# Fitting a nanobody to a phosphohexomutase domain

An aspartate on one of the target's strands marks this site, taking both a hydrogen bond and a salt bridge from the starting nanobody, right beside a patch of helix leucines. The target is a bacterial alpha-D-phosphohexomutase C-terminal domain-containing protein.

Target sequence: MVKLDRRPSQLLNLLFSKVGAHYYDRIDTPFEGDRKSRENRIRSANPQTLGDLKVIQLDETDGFKFSLEDGGWLLIRFSGTEPIIRVYTETMHQDRVLTILEDGLRIAGLK

Starting nanobody: DVQLVESGGGLVQPGGSLRLSCAASESIFSGQTMAWYRQGPGEQRELVAVIFRSGGILYADSVKGRFTISRDNAKNMVYLLMSNLRPEDTAVYYCNRSADEPWGQGTQVTVSS

The two are predicted to dock like this:
Amino acid sequence: MVKLDRRPSQLLNLLFSKVGAHYYDRIDTPFEGDRKSRENRIRSANPQTLGDLKVIQLDETDGFKFSLEDGGWLLIRFSGTEPIIRVYTETMHQDRVLTILEDGLRIAGLK
Amino acid sequence: DVQLVESGGGLVQPGGSLRLSCAASESIFSGQTMAWYRQGPGEQRELVAVIFRSGGILYADSVKGRFTISRDNAKNMVYLLMSNLRPEDTAVYYCNRSADEPWGQGTQVTVSS
């Protein structure tokens, strides 16, 4: 019978390698025009992909949150007090952060 | 307190160039995504360029190909090199980490013949 020995640091490293790194960024941008019209544009965009990642669902509970196939997301959120749109993403693919954010700005009519 | 100091603005002829500088405290600059915004006469502030913590760069369509954003982490500086300037680039330019943060005084760029 072979005894398996694992040190705490090696177990933590194994866990981290299975979860992967998470890459987050955001951009805040002022916008011109009607907020309601922009919200309708985002709501109706129905993108199949963002940053070439498949969109799994859209949650409108607090802004527009698009869940992505890698477990990441794109969030588009309007400021309550200023004409500002906030676009956030988190993804396991560092090389897709820019593309996801650009796609978010595009569906909001800001790119 | 967050401090953002923009400089390098001035009066320039159409087709000219300017380099704007943004000095920020070390805490606000610590690897954060930084952006340049501008506000023309009677207009709302608009996004001009972004340099992301990943190193990625995004430009507004109106300035793409003419403006270059860069940073020097050793000096805690962000720059905006503006080339081939046009009268419509006339504005007060601001740098910021986020549109929610307090704005600096900005630096005036005036493009006129």

All structures here are predictions, and each mutation's effect is inferred from the computed interface rather than measured. Numbering is sequential along each chain, with no antibody scheme.

At the start, the nanobody's T33 and R53 hold that aspartate, the target's D25. CDR2 covers the leucines, CDR3 meets the target's D28 and I84, and the framework lies along its I27, T29 and P30. Each trial mutates the best design so far, which we call the template.

## 1. F52→Y

F52 in CDR2 rests against the target's D25, L98 and L101. Tyrosine here is predicted to impair binding. The variant cannot be placed reliably, but a hydroxyl may be costly to bury beside leucines.

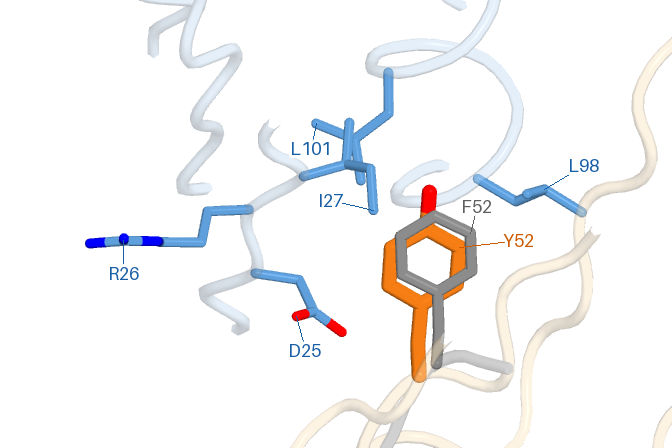
F52→Y beside target D25, I27, L98 and L101, with the old side chain gray, the new one orange and target residues blue. The close-ups each come from a single predicted structure, whose polar contacts are dashed; the description keeps to bonds found in a majority of the models.

## 2. S98→F

S98 in CDR3 hydrogen-bonds to the target's D28. With phenylalanine, predicted binding is far weaker. No convincing complex emerges, perhaps because a bulky nonpolar ring crowds this polar spot.

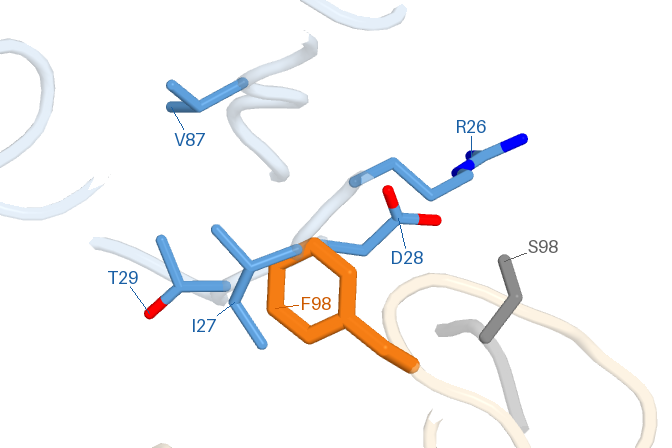
S98→F laid onto the template's pose, near target R26, D28 and V87.

## 3. S54→N and S98→N

S54 in CDR2 only grazes the target's Q94, while S98 has its bond to target D28. Together the asparagines are predicted to improve binding, and both enter the template. N54 lies against Q94 and hydrogen-bonds to its backbone, while N98 touches D28 without the old bond. The longer reach at 54 may help, though neither mutation is tested alone.

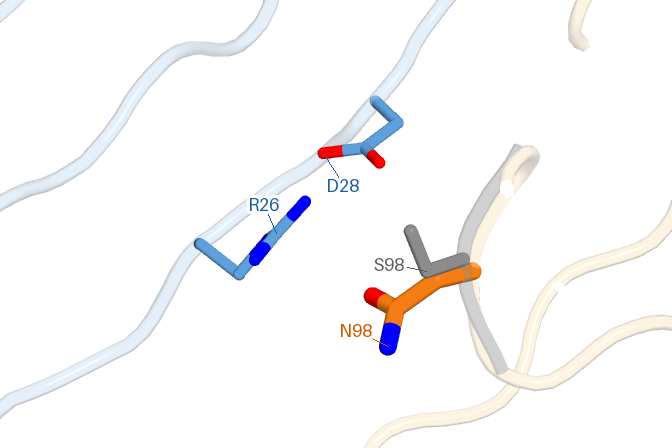
S98→N with target R26 and D28.

## 4. I57→L and L58→K

In CDR2, I57 just brushes the target's L98, whereas L58 contacts its L98, E102, L105 and K111. The pair greatly weakens predicted binding and leaves the docking uncertain. Lysine may sit poorly among leucines and near K111, despite the acidic E102, but I57→L could also contribute.

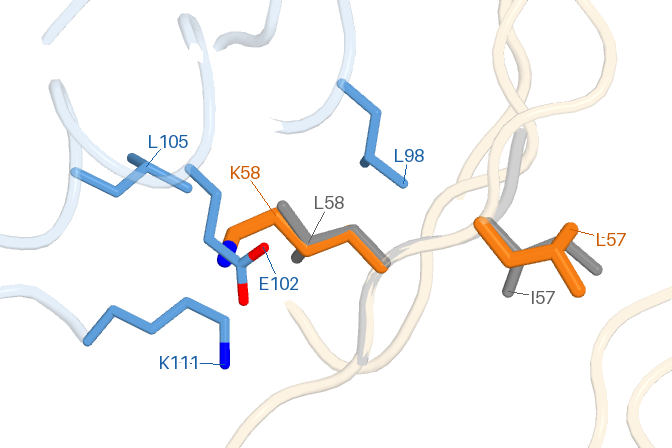
I57→L and L58→K laid onto the template's pose, with target L98, E102, L105 and K111.

## 5. R53→I and N54→I

R53 forms the salt bridge to target D25, and N54 bonds to the backbone of target Q94. Predicted binding is much weaker with two isoleucines. There is no dependable structure to inspect, but neither new side chain can supply those polar interactions, which probably accounts for the loss.

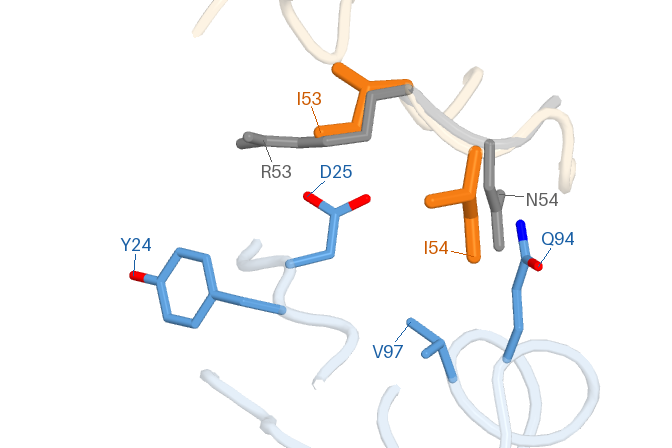
R53→I and N54→I with target Y24, D25, Q94 and V97.

## 6. A99→Y

In the template, A99 of CDR3 touches the target's I84. Tyrosine is predicted to improve binding and is carried forward. It spreads across target D28, P30 and I84, with a backbone hydrogen bond to D28, and this broader coverage plausibly explains the gain.

The surroundings adjust too. Framework Q44 bonds to the backbone of target F31, and the binder's F52 takes over contact with target I27 from L47 and V50.

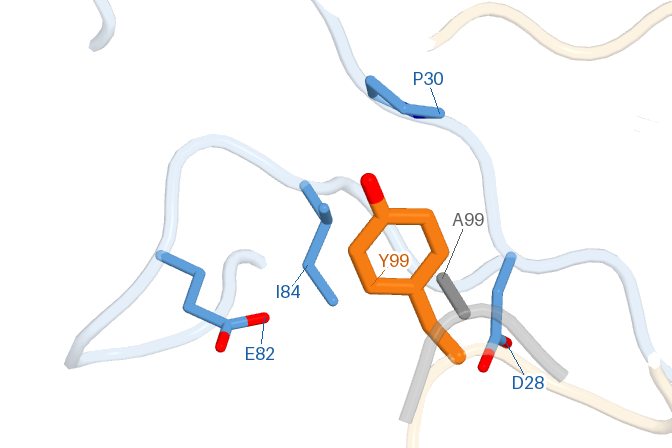
A99→Y with target D28, P30, E82 and I84.

## 7. T33→L

T33 in CDR1 sits against the target's D25 and hydrogen-bonds to it. Leucine makes predicted binding far weaker. It contacts target I27 instead, and both R53's salt bridge and N54's hydrogen bond disappear, although Q44 gains contact with target E32. The threonine hydroxyl may therefore help keep the neighbouring CDR2 contacts aligned.

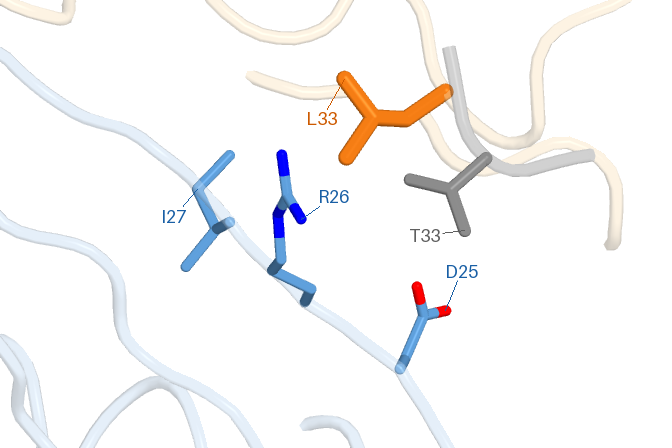
T33→L with target D25, R26 and I27.

## 8. N54→L

The binder's N54 leans on target Q94 and bonds to its backbone. This mutation is predicted to impair binding. Leucine reaches the target's Y23 and has a main-chain hydrogen bond to Q94, but these apparently do not make up for the lost amide.

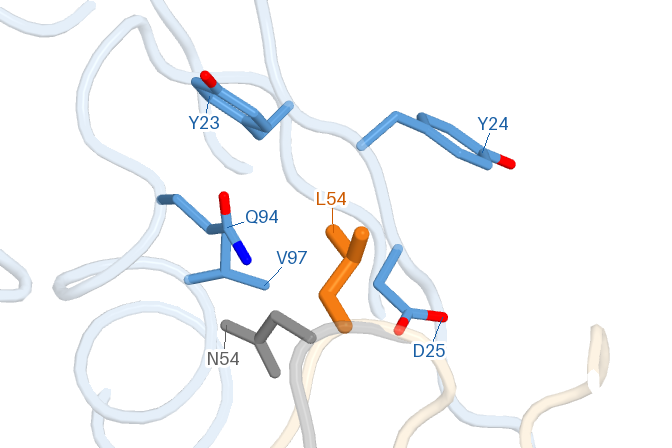
N54→L with target Y23, Q94 and V97.

## 9. Y99→F

Y99 covers the target's D28, P30 and I84, and phenylalanine removes only its hydroxyl. Predicted binding falls sharply, with no settled arrangement of the two proteins. The contacts do not explain this: the template's hydrogen bond here uses the backbone, and alanine managed without a hydroxyl.

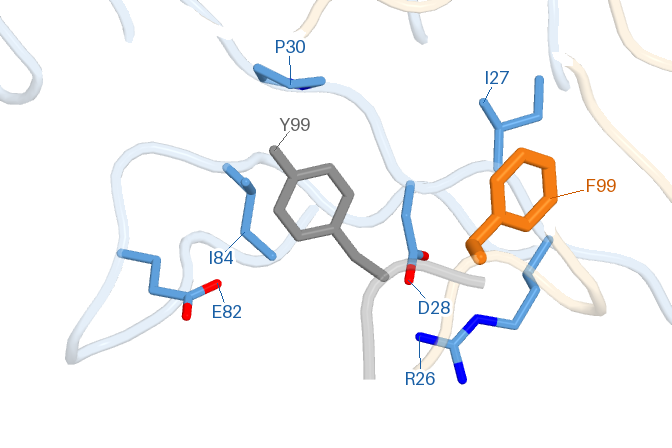
Y99→F laid onto the template's pose, with target D28, P30, E82 and I84.

## 10. R53→N

R53 grips the target's D25 through a salt bridge and a backbone hydrogen bond. With asparagine, predicted binding is weaker. The new residue finds no lasting partner, and its neighbour N54 lets go of target Q94. Arginine's length and charge thus seem to anchor this stretch of CDR2.

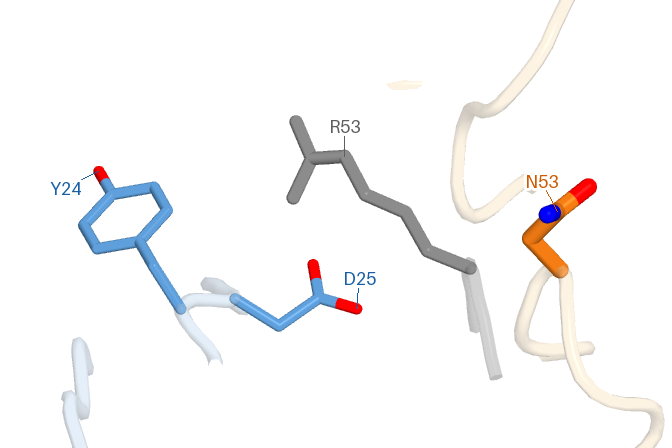
R53→N with target Y24 and D25.

## 11. N98→D

The binder's N98 now lies against target R26. Aspartate, similar in shape but charged, is predicted to impair binding severely. Its placement is unresolved, though repulsion from the target's nearby D28 could outweigh any attraction to R26.

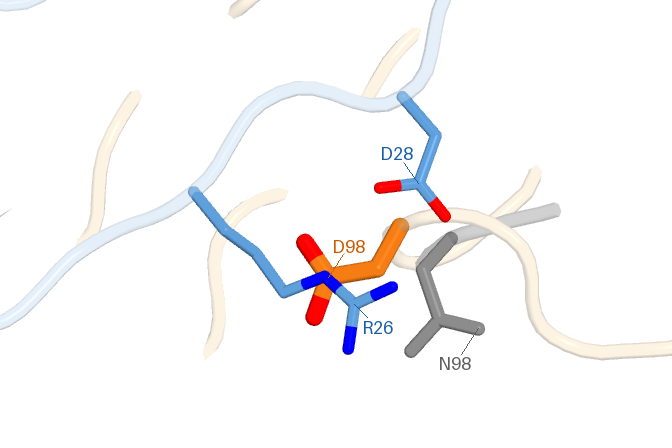
N98→D laid onto the template's pose, with target R26 and D28.

## 12. F52→Y and Y99→G

F52 contacts the target's D25, I27, L98 and L101, and Y99 its D28, P30 and I84. The double mutant has far weaker predicted binding and no trustworthy docking. F52→Y is already unfavorable alone in trial 1, and stripping away the ring at 99 probably adds to the cost.

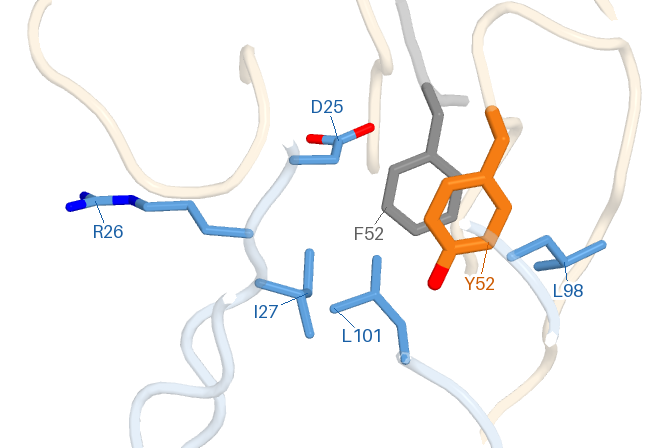
F52→Y with target D25, I27, L98 and L101.

## 13. Y99→K

Lysine replaces the ring lying over the target's D28, P30 and I84. The result is a large drop in predicted binding. No clear binding mode remains, which suggests that a flexible, charged chain suits the proline and isoleucine surface poorly, even with an acid close by.

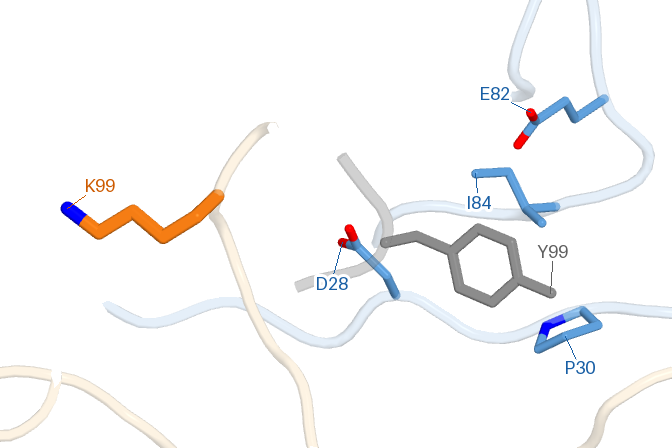
Y99→K laid onto the template's pose, with target D28, P30, E82 and I84.

## 14. L58→G

L58 at this point rests on the target's helical L98 and E102. Glycine is predicted to impair binding greatly, and the complex becomes ill defined. Losing the side chain likely uncovers the helix and may also loosen the CDR2 backbone.

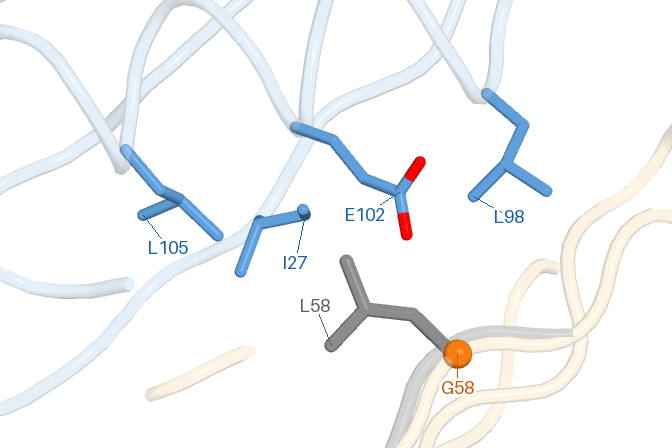
L58→G laid onto the template's pose, with target I27, L98, E102 and L105.

## 15. F52→L

The ring of F52 sits between the target's strand residues D25 and I27 and its helix residues L98 and L101. With leucine, predicted binding is far stronger, and this variant becomes the template.

L52 keeps the same partners. Around it, V50 regains target I27, R53 reaches target Y24, and L58 trades target L98 for K111. A smaller, branched, still nonpolar side chain probably lets CDR2 settle more snugly.

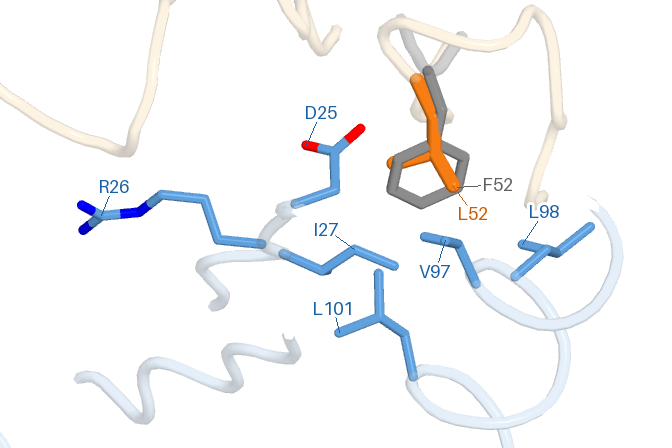
F52→L with target D25, I27, V97, L98 and L101.

## 16. T33→W

T33 still hydrogen-bonds to the target's D25. Tryptophan weakens predicted binding drastically. The nanobody finds no well-defined position, presumably because the indole is too large to stand in for a small hydroxyl against the strand.

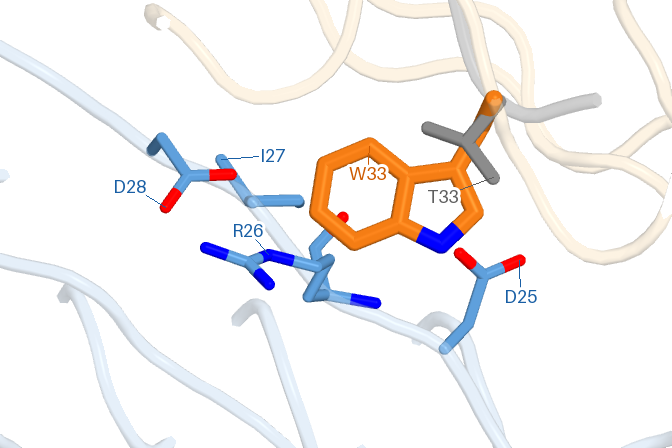
T33→W laid onto the template's pose, with target D25, R26, I27 and D28.

## The final design

The best design overall comes from trial 15 and carries F52→L, S54→N, S98→N and A99→Y. Its predicted binding is far stronger than the starting nanobody's, and its interface is modelled with confidence.

Final nanobody: DVQLVESGGGLVQPGGSLRLSCAASESIFSGQTMAWYRQGPGEQRELVAVILRNGGILYADSVKGRFTISRDNAKNMVYLLMSNLRPEDTAVYYCNRNYDEPWGQGTQVTVSS

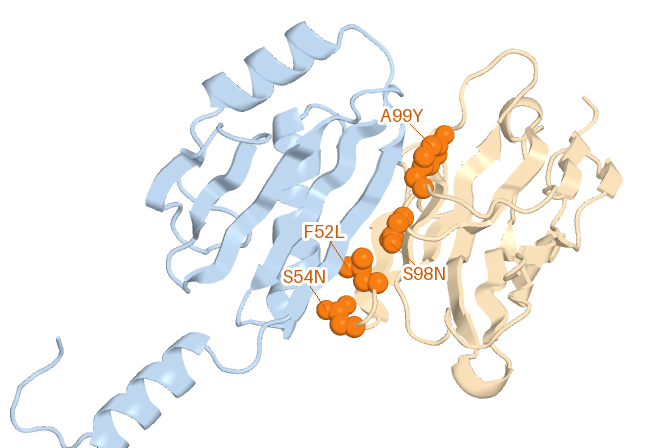
The final complex, with the target pale blue, the binder pale orange and the mutated side chains as orange spheres.

## What this target wants

The predictions favor a polar grip on the target's D25, with a small hydrogen-bonding threonine at binder position 33 and arginine at 53. Next door, asparagine at 54 reaches the backbone of target Q94. Every variant that puts a hydrophobic residue at any of these positions fares worse.

Between the target's strand and helix, the preference turns nonpolar. At binder position 52, leucine does much better than phenylalanine, and tyrosine does worse. Leucine is also worth keeping at 58, where it ends up against target E102 and K111.

In CDR3, the predictions favor a modest, neutral polar residue at 98, beside target R26, and specifically tyrosine at 99, over target P30 and I84. Both finish with backbone hydrogen bonds to target R86. Framework Y37, Q44 and D61 add polar contacts, though no trial tests them.

The changes to avoid are a bulky ring or negative charge at 98, phenylalanine or lysine at 99, glycine at 58, and substitutions that give up the polar hold on the target's D25.